Nanobody variants against a bacterial DUF4332 domain

The target was a bacterial DUF4332 domain-containing protein, possibly just one domain of it. The site was a mostly helical surface with adjoining loops, mixing acidic, polar and hydrophobic side chains.

Target sequence: MTRLTEIEQIGSSYVDRLEDAGVETVEALLAACRTAAGRIELGRRTGISENLLLGWAQRAELETIDNLSEEFADLIEAAGVGGLQQLAEFDEAELLELLERSNERSQIVIELPDPYQVSDWISQAKSLPRLIEY

Starting nanobody: QVQLQESGGGLVQPGGSLRLSCAASGSISSINLMGWYRQTPGNQRELVATIDSDGRTFYADSLKGRFTISRENAENTVYLQMNSLKPEDTAIYYCKYVILNPPQPSNSYWGQGTQVTVSS

Numbering is sequential along each chain and follows no antibody scheme. All structures and outcomes here were predicted by computer, and none was confirmed by experiment. Each variant was built on the baseline, the best design up to that point, and compared with it.

N101P/S108T, both in CDR3, was strongly disfavored by the calculation. Binder S108 had hydrogen-bonded to target E89 through backbone and side chain, while binder N101 only grazed target G80. The variant had no reliable pose. Proline may have constrained the loop badly, but the two edits could not be separated.

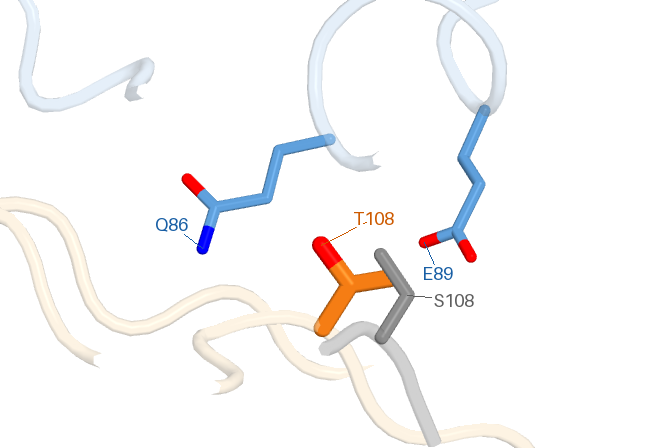
S108T near target Q86 and E89, with the old side chain gray, the new one orange and target residues blue. In every panel, a dashed line is a polar contact in that particular model; only those that persist from model to model count as bonds in the text.

With I99G/N107P/S108V, all in CDR3, the modelled interface improved greatly, and this became the baseline. Binder V108 traded the serine's hydrogen bonds for packing against target Q86 and E89, whose side chains have nonpolar stems that a valine can rest on. Binder G99 kept the backbone hydrogen bond to target Q86, P107 made no lasting contact, and binder V98 gained packing on target F90. Better packing and a reshaped loop are plausible reasons, though no edit was isolated.

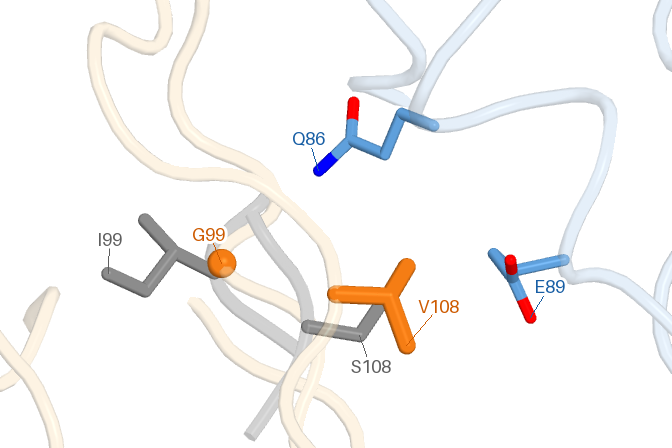
S108V and I99G beside target Q86 and E89.

R56N/K96H/P103Y ranked far worse. Binder R56 in CDR2 had formed a salt bridge with target E104, and K96 in CDR3 one with target E94. Both vanished as the nanobody moved to a different pose, where its Y103 met target I7, Q9, R59 and E77. Losing two charged anchors could explain the move, as could the bulky tyrosine at the CDR3 tip.

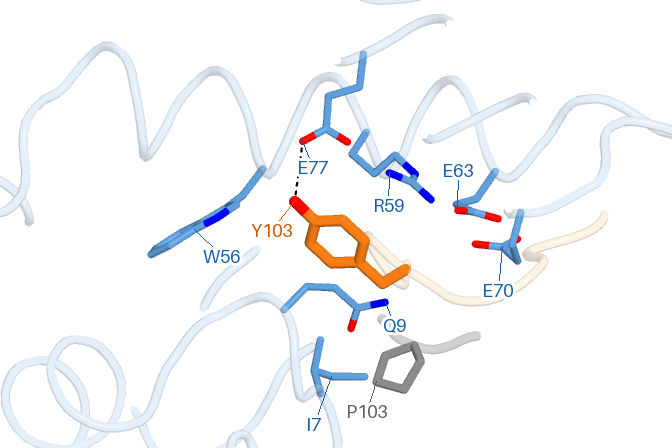
P103Y with target I7, Q9, R59 and E77, the old binder laid onto the new pose.

F58E/K96Y was computed to be highly unfavorable, and no dependable pose emerged. Binder F58 in CDR2 had rested on target A93 and E97, so a glutamate there would face like charge. Tyrosine at binder position 96 could not replace the lysine's salt bridge to target E94. Both edits probably suited this acidic patch poorly.

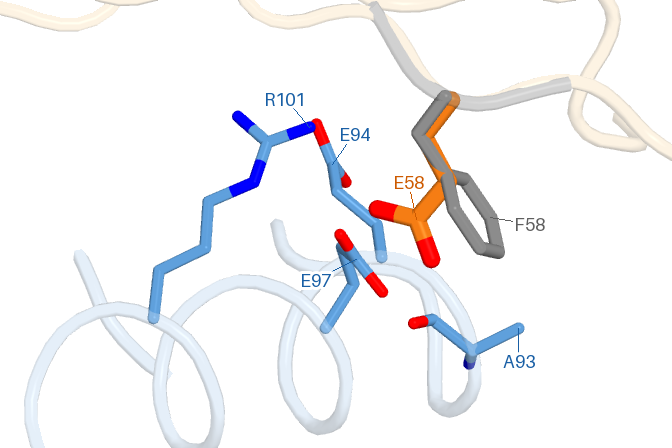
F58E by target A93, E94 and E97, laid onto the earlier design's pose.

L33A/V108T was expected to hurt badly. Binder L33 in CDR1 had lain against target E94, and V108 against target Q86 and E89. The model could not place the variant with confidence. Alanine shortens one packing side chain and threonine makes the other more polar, so lost nonpolar contact is a reasonable guess.

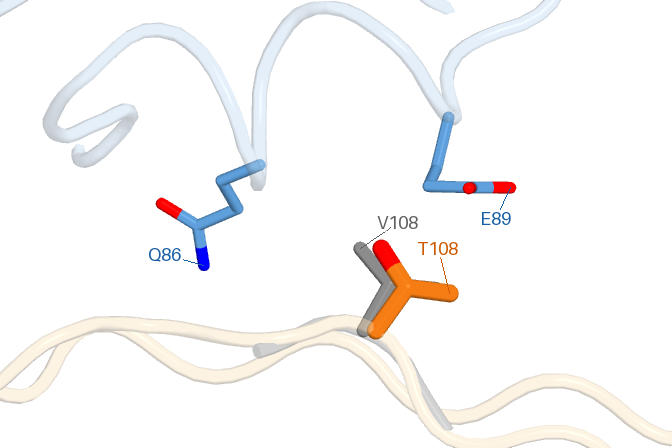
V108T by target Q86 and E89, laid onto the earlier design's pose.

F58Y/G99R ranked worse. Binder Y58 still covered target A93 and E97, R99 kept the backbone bond to target Q86, and binder P105 even gained contact with target L54. These contacts did not explain the decline.

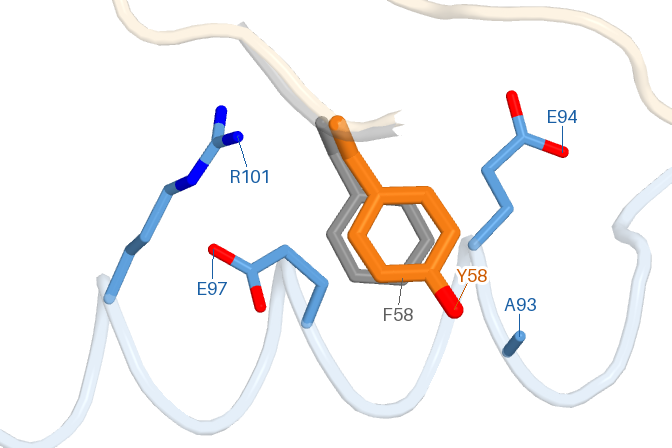
F58Y among target A93, E94, E97 and R101.

R56S/P103R left the modelled interface about level, and the baseline was kept. Binder S56 still touched target R101 but lost the backbone bond to it and the salt bridge to target E104. The edit also removed a positive charge from beside target R101, which may have offset those losses. Binder R103 swapped packing on target G55 for a backbone hydrogen bond to target N51, and a few packing contacts shifted elsewhere. The E104 salt bridge thus appeared dispensable, at least in this combination.

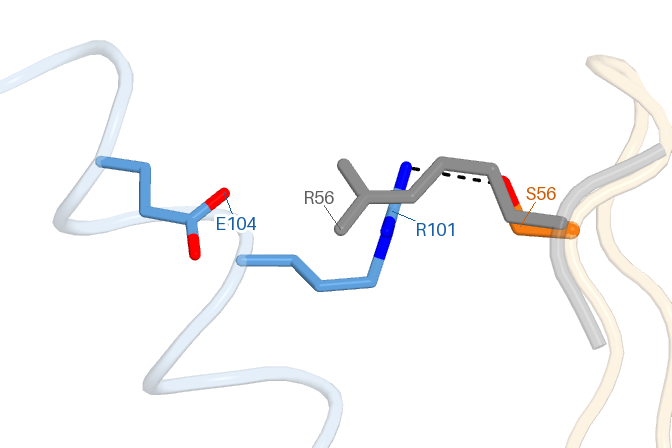
R56S next to target R101 and E104.

The calculation heavily disfavored V98R/L100Q. In CDR3, V98 had packed on target Q86 and F90, and L100 on target G80 and L98. No convincing pose remained, probably because charged and polar groups are costly to bury against such a largely nonpolar patch.

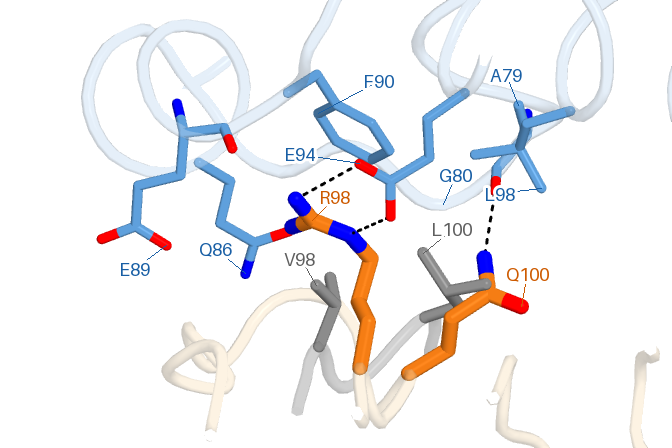
V98R and L100Q with target G80, Q86, F90 and L98.

T57I/N101K/V108W made the modelled interface deteriorate sharply. Binder T57 in CDR2 had bonded to target R101 through its backbone, which isoleucine could in principle also do, and binder N101 had hardly touched the target. Tryptophan may have been too large for the valine's place on target Q86 and E89, but the pose was too uncertain to tell.

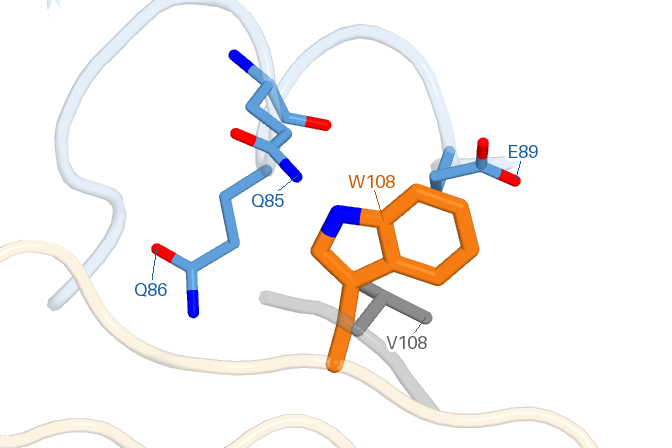
V108W by target Q85, Q86 and E89, laid onto the earlier design's pose.

I31T/P105S ranked far better and was carried forward as the baseline. Binder P105 in CDR3 had only brushed target L54 and Y134. Serine there hydrogen-bonded to target Q85 and the backbone of G82, and packed on G82 and Y134. Binder P103 also gained a backbone bond to target Q58. A small hydroxyl side chain suits the exposed backbone of a glycine-rich loop. Position 31 in CDR1 made no steady contact either way, so the serine was the likelier cause, though it was not tested alone.

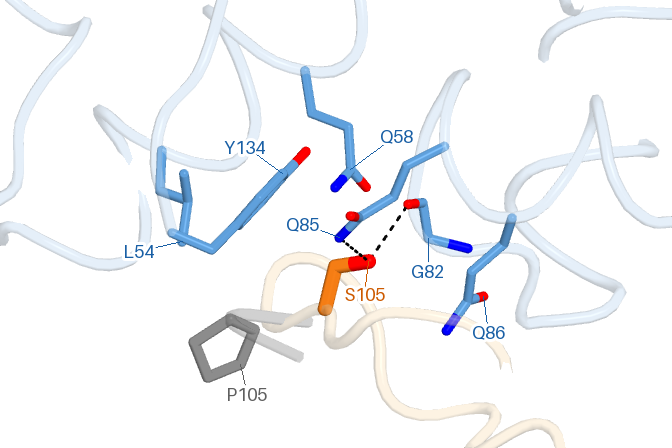
P105S with target G82, Q85 and Y134.

L33I/V98F/P102S was computed to be very unfavorable. Binder F98 reached more of the target than valine had, adding E89 and E94, but I33 shifted from target E94 to L98 and S102 lost the proline's contact with target G80. Despite new backbone bonds from CDR3, binder L47, T57 and P103 each lost a contact. The larger ring may have nudged the nanobody out of its fit.

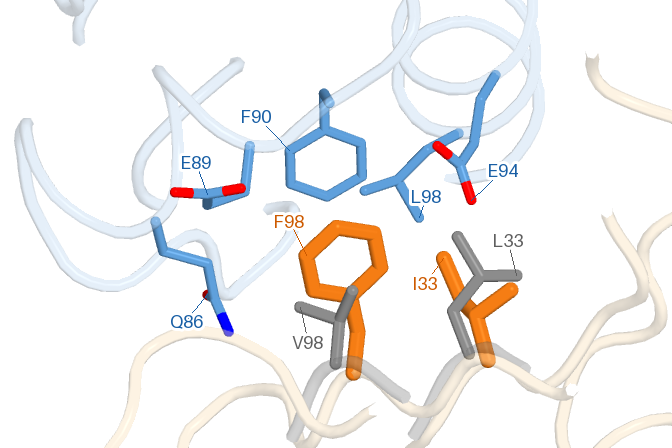
V98F and L33I near target Q86, E89, F90, E94 and L98.

For P102S/S105K/V108I, the modelled interface deteriorated markedly. Binder S102 again left target G80, and K105 merely skimmed target Y134, without the serine's hydrogen bonds. Binder I108 still packed on target Q86 and E89, while binder V98 lost target F90. Lysine was probably too long to use the serine's nearby partners.

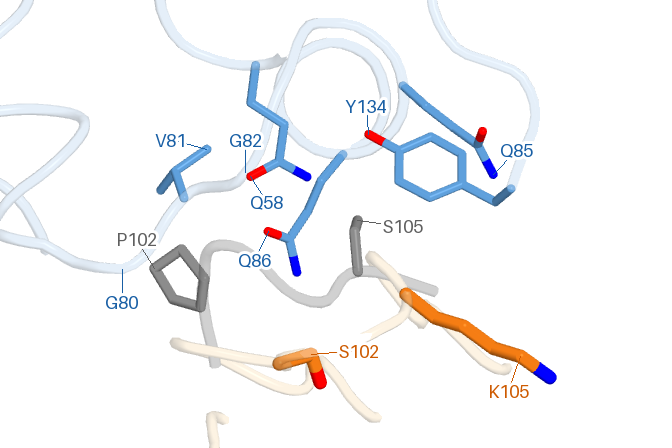
S105K and P102S near target G80, G82, Q85 and Y134.

T50H/S105T/S106L ranked much worse. Binder H50 in CDR2 added a hydrogen bond to target E94. However, T105 lost the bonds to target G82 and Q85, L106 lost the backbone bond to target Q86, and P103 lost its bond to target Q58. Threonine retains a hydroxyl, so its extra methyl or the neighboring leucine may have displaced the loop.

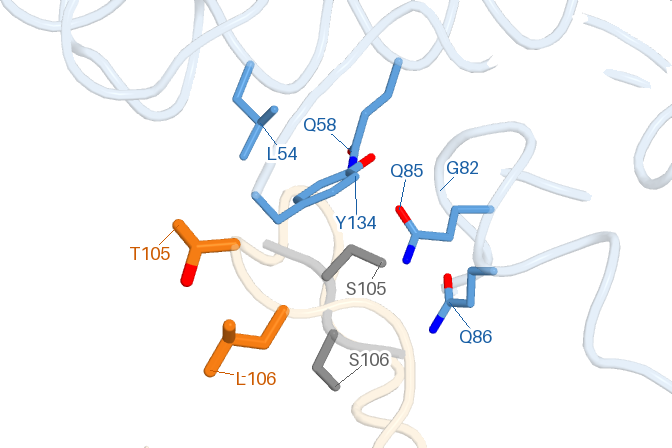
S105T and S106L near target G82, Q85, Q86 and Y134.

D52S/S105A was strongly disfavored and gave no trustworthy pose. The edits removed the carboxylate of binder D52 in CDR2, which had paired with target R101, and the hydroxyl that had bonded to target G82 and Q85. Either loss could have been responsible.

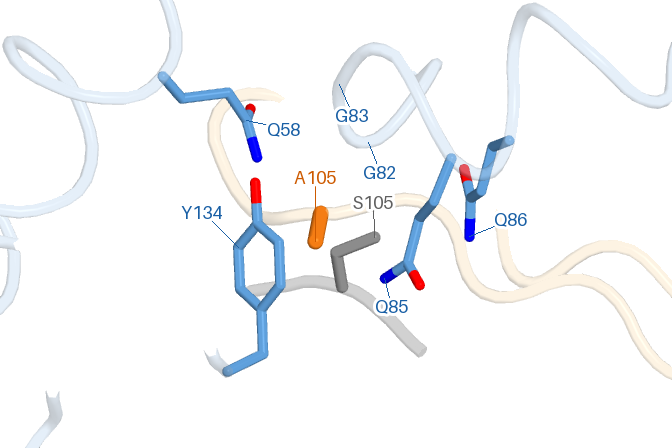
S105A by target G82, Q85 and Y134, laid onto the earlier design's pose.

L33I/F58Y/P103N was expected to hurt greatly. Binder L33 had packed on target E94, F58 on target A93 and E97, and P103 on target N51, L54 and G55. The variant could not be placed reliably, so even two conservative swaps plus a more flexible loop tip seemed to be too much together.

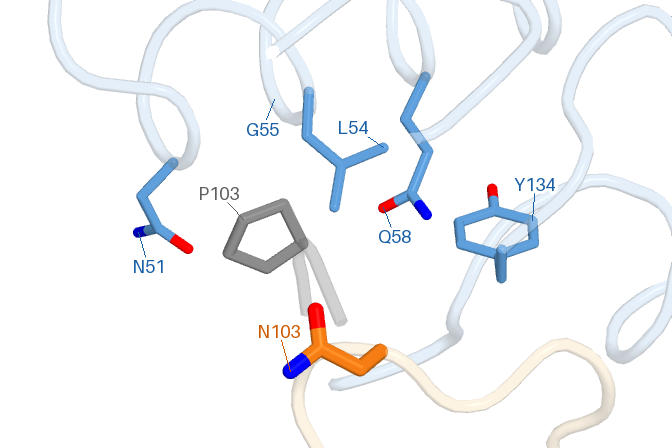
P103N by target N51, L54, G55 and Q58, laid onto the earlier design's pose.

F58S/P103N was computed to be unfavorable. Binder S58 only grazed target E97 and R101, probably being too small to cover the helix as the ring had. Binder N103 kept target N51 and G55 but lost L54, and binder Q104 took over the backbone bond to target Q58. Binder L47 also lost target E94. Since a pose survived here, P103N alone probably did not explain the previous variant's larger drop.

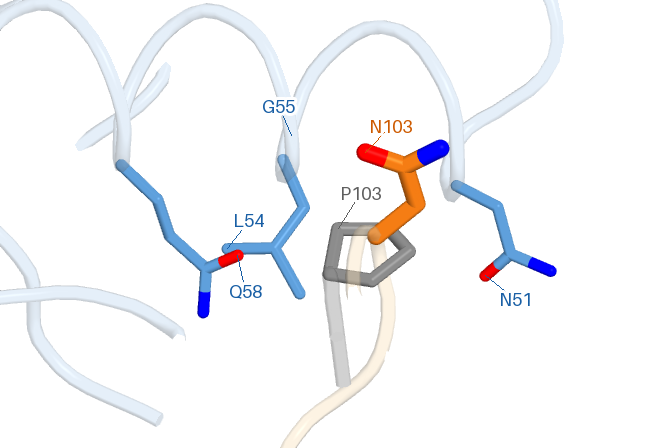
P103N with target N51, L54, G55 and Q58.

The best design overall carried I31T/I99G/P105S/N107P/S108V. It ranked far better than the start and had a confidently predicted interface.

Final nanobody: QVQLQESGGGLVQPGGSLRLSCAASGSISSTNLMGWYRQTPGNQRELVATIDSDGRTFYADSLKGRFTISRENAENTVYLQMNSLKPEDTAIYYCKYVGLNPPQSSPVYWGQGTQVTVSS

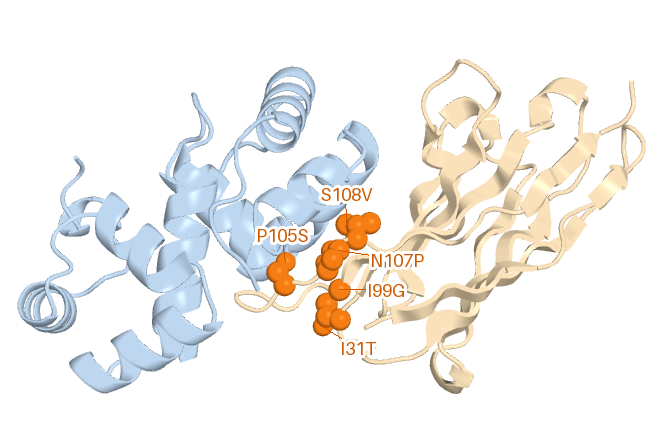
The whole final complex, target pale blue and binder pale orange, with side chains that differ from the start as orange spheres.

Every variant combined edits, so the preferences at single positions remain inferences. The predictions favored complementary charges, with binder K96 against target E94 and binder D52 against target R101. Around target E94 and its helix they favored L33 and a phenylalanine at binder position 58, with framework Y37 and L47 in support. In CDR3 they favored modest nonpolar side chains: V98 on target F90, L100 on target G80 and L98, P102 on target G80, and V108 on target Q86 and E89. They also favored a small hydroxyl, binder S105, beside target G82 and Q85, along with backbone bonds to target Q86.

Binder positions 56 and 103 tolerated one joint change. The predictions argued against removing the charges at 52 and 96, adding acid near target E97, putting polar or bulky groups at the CDR3 packing positions, and replacing S105, even with its close relatives.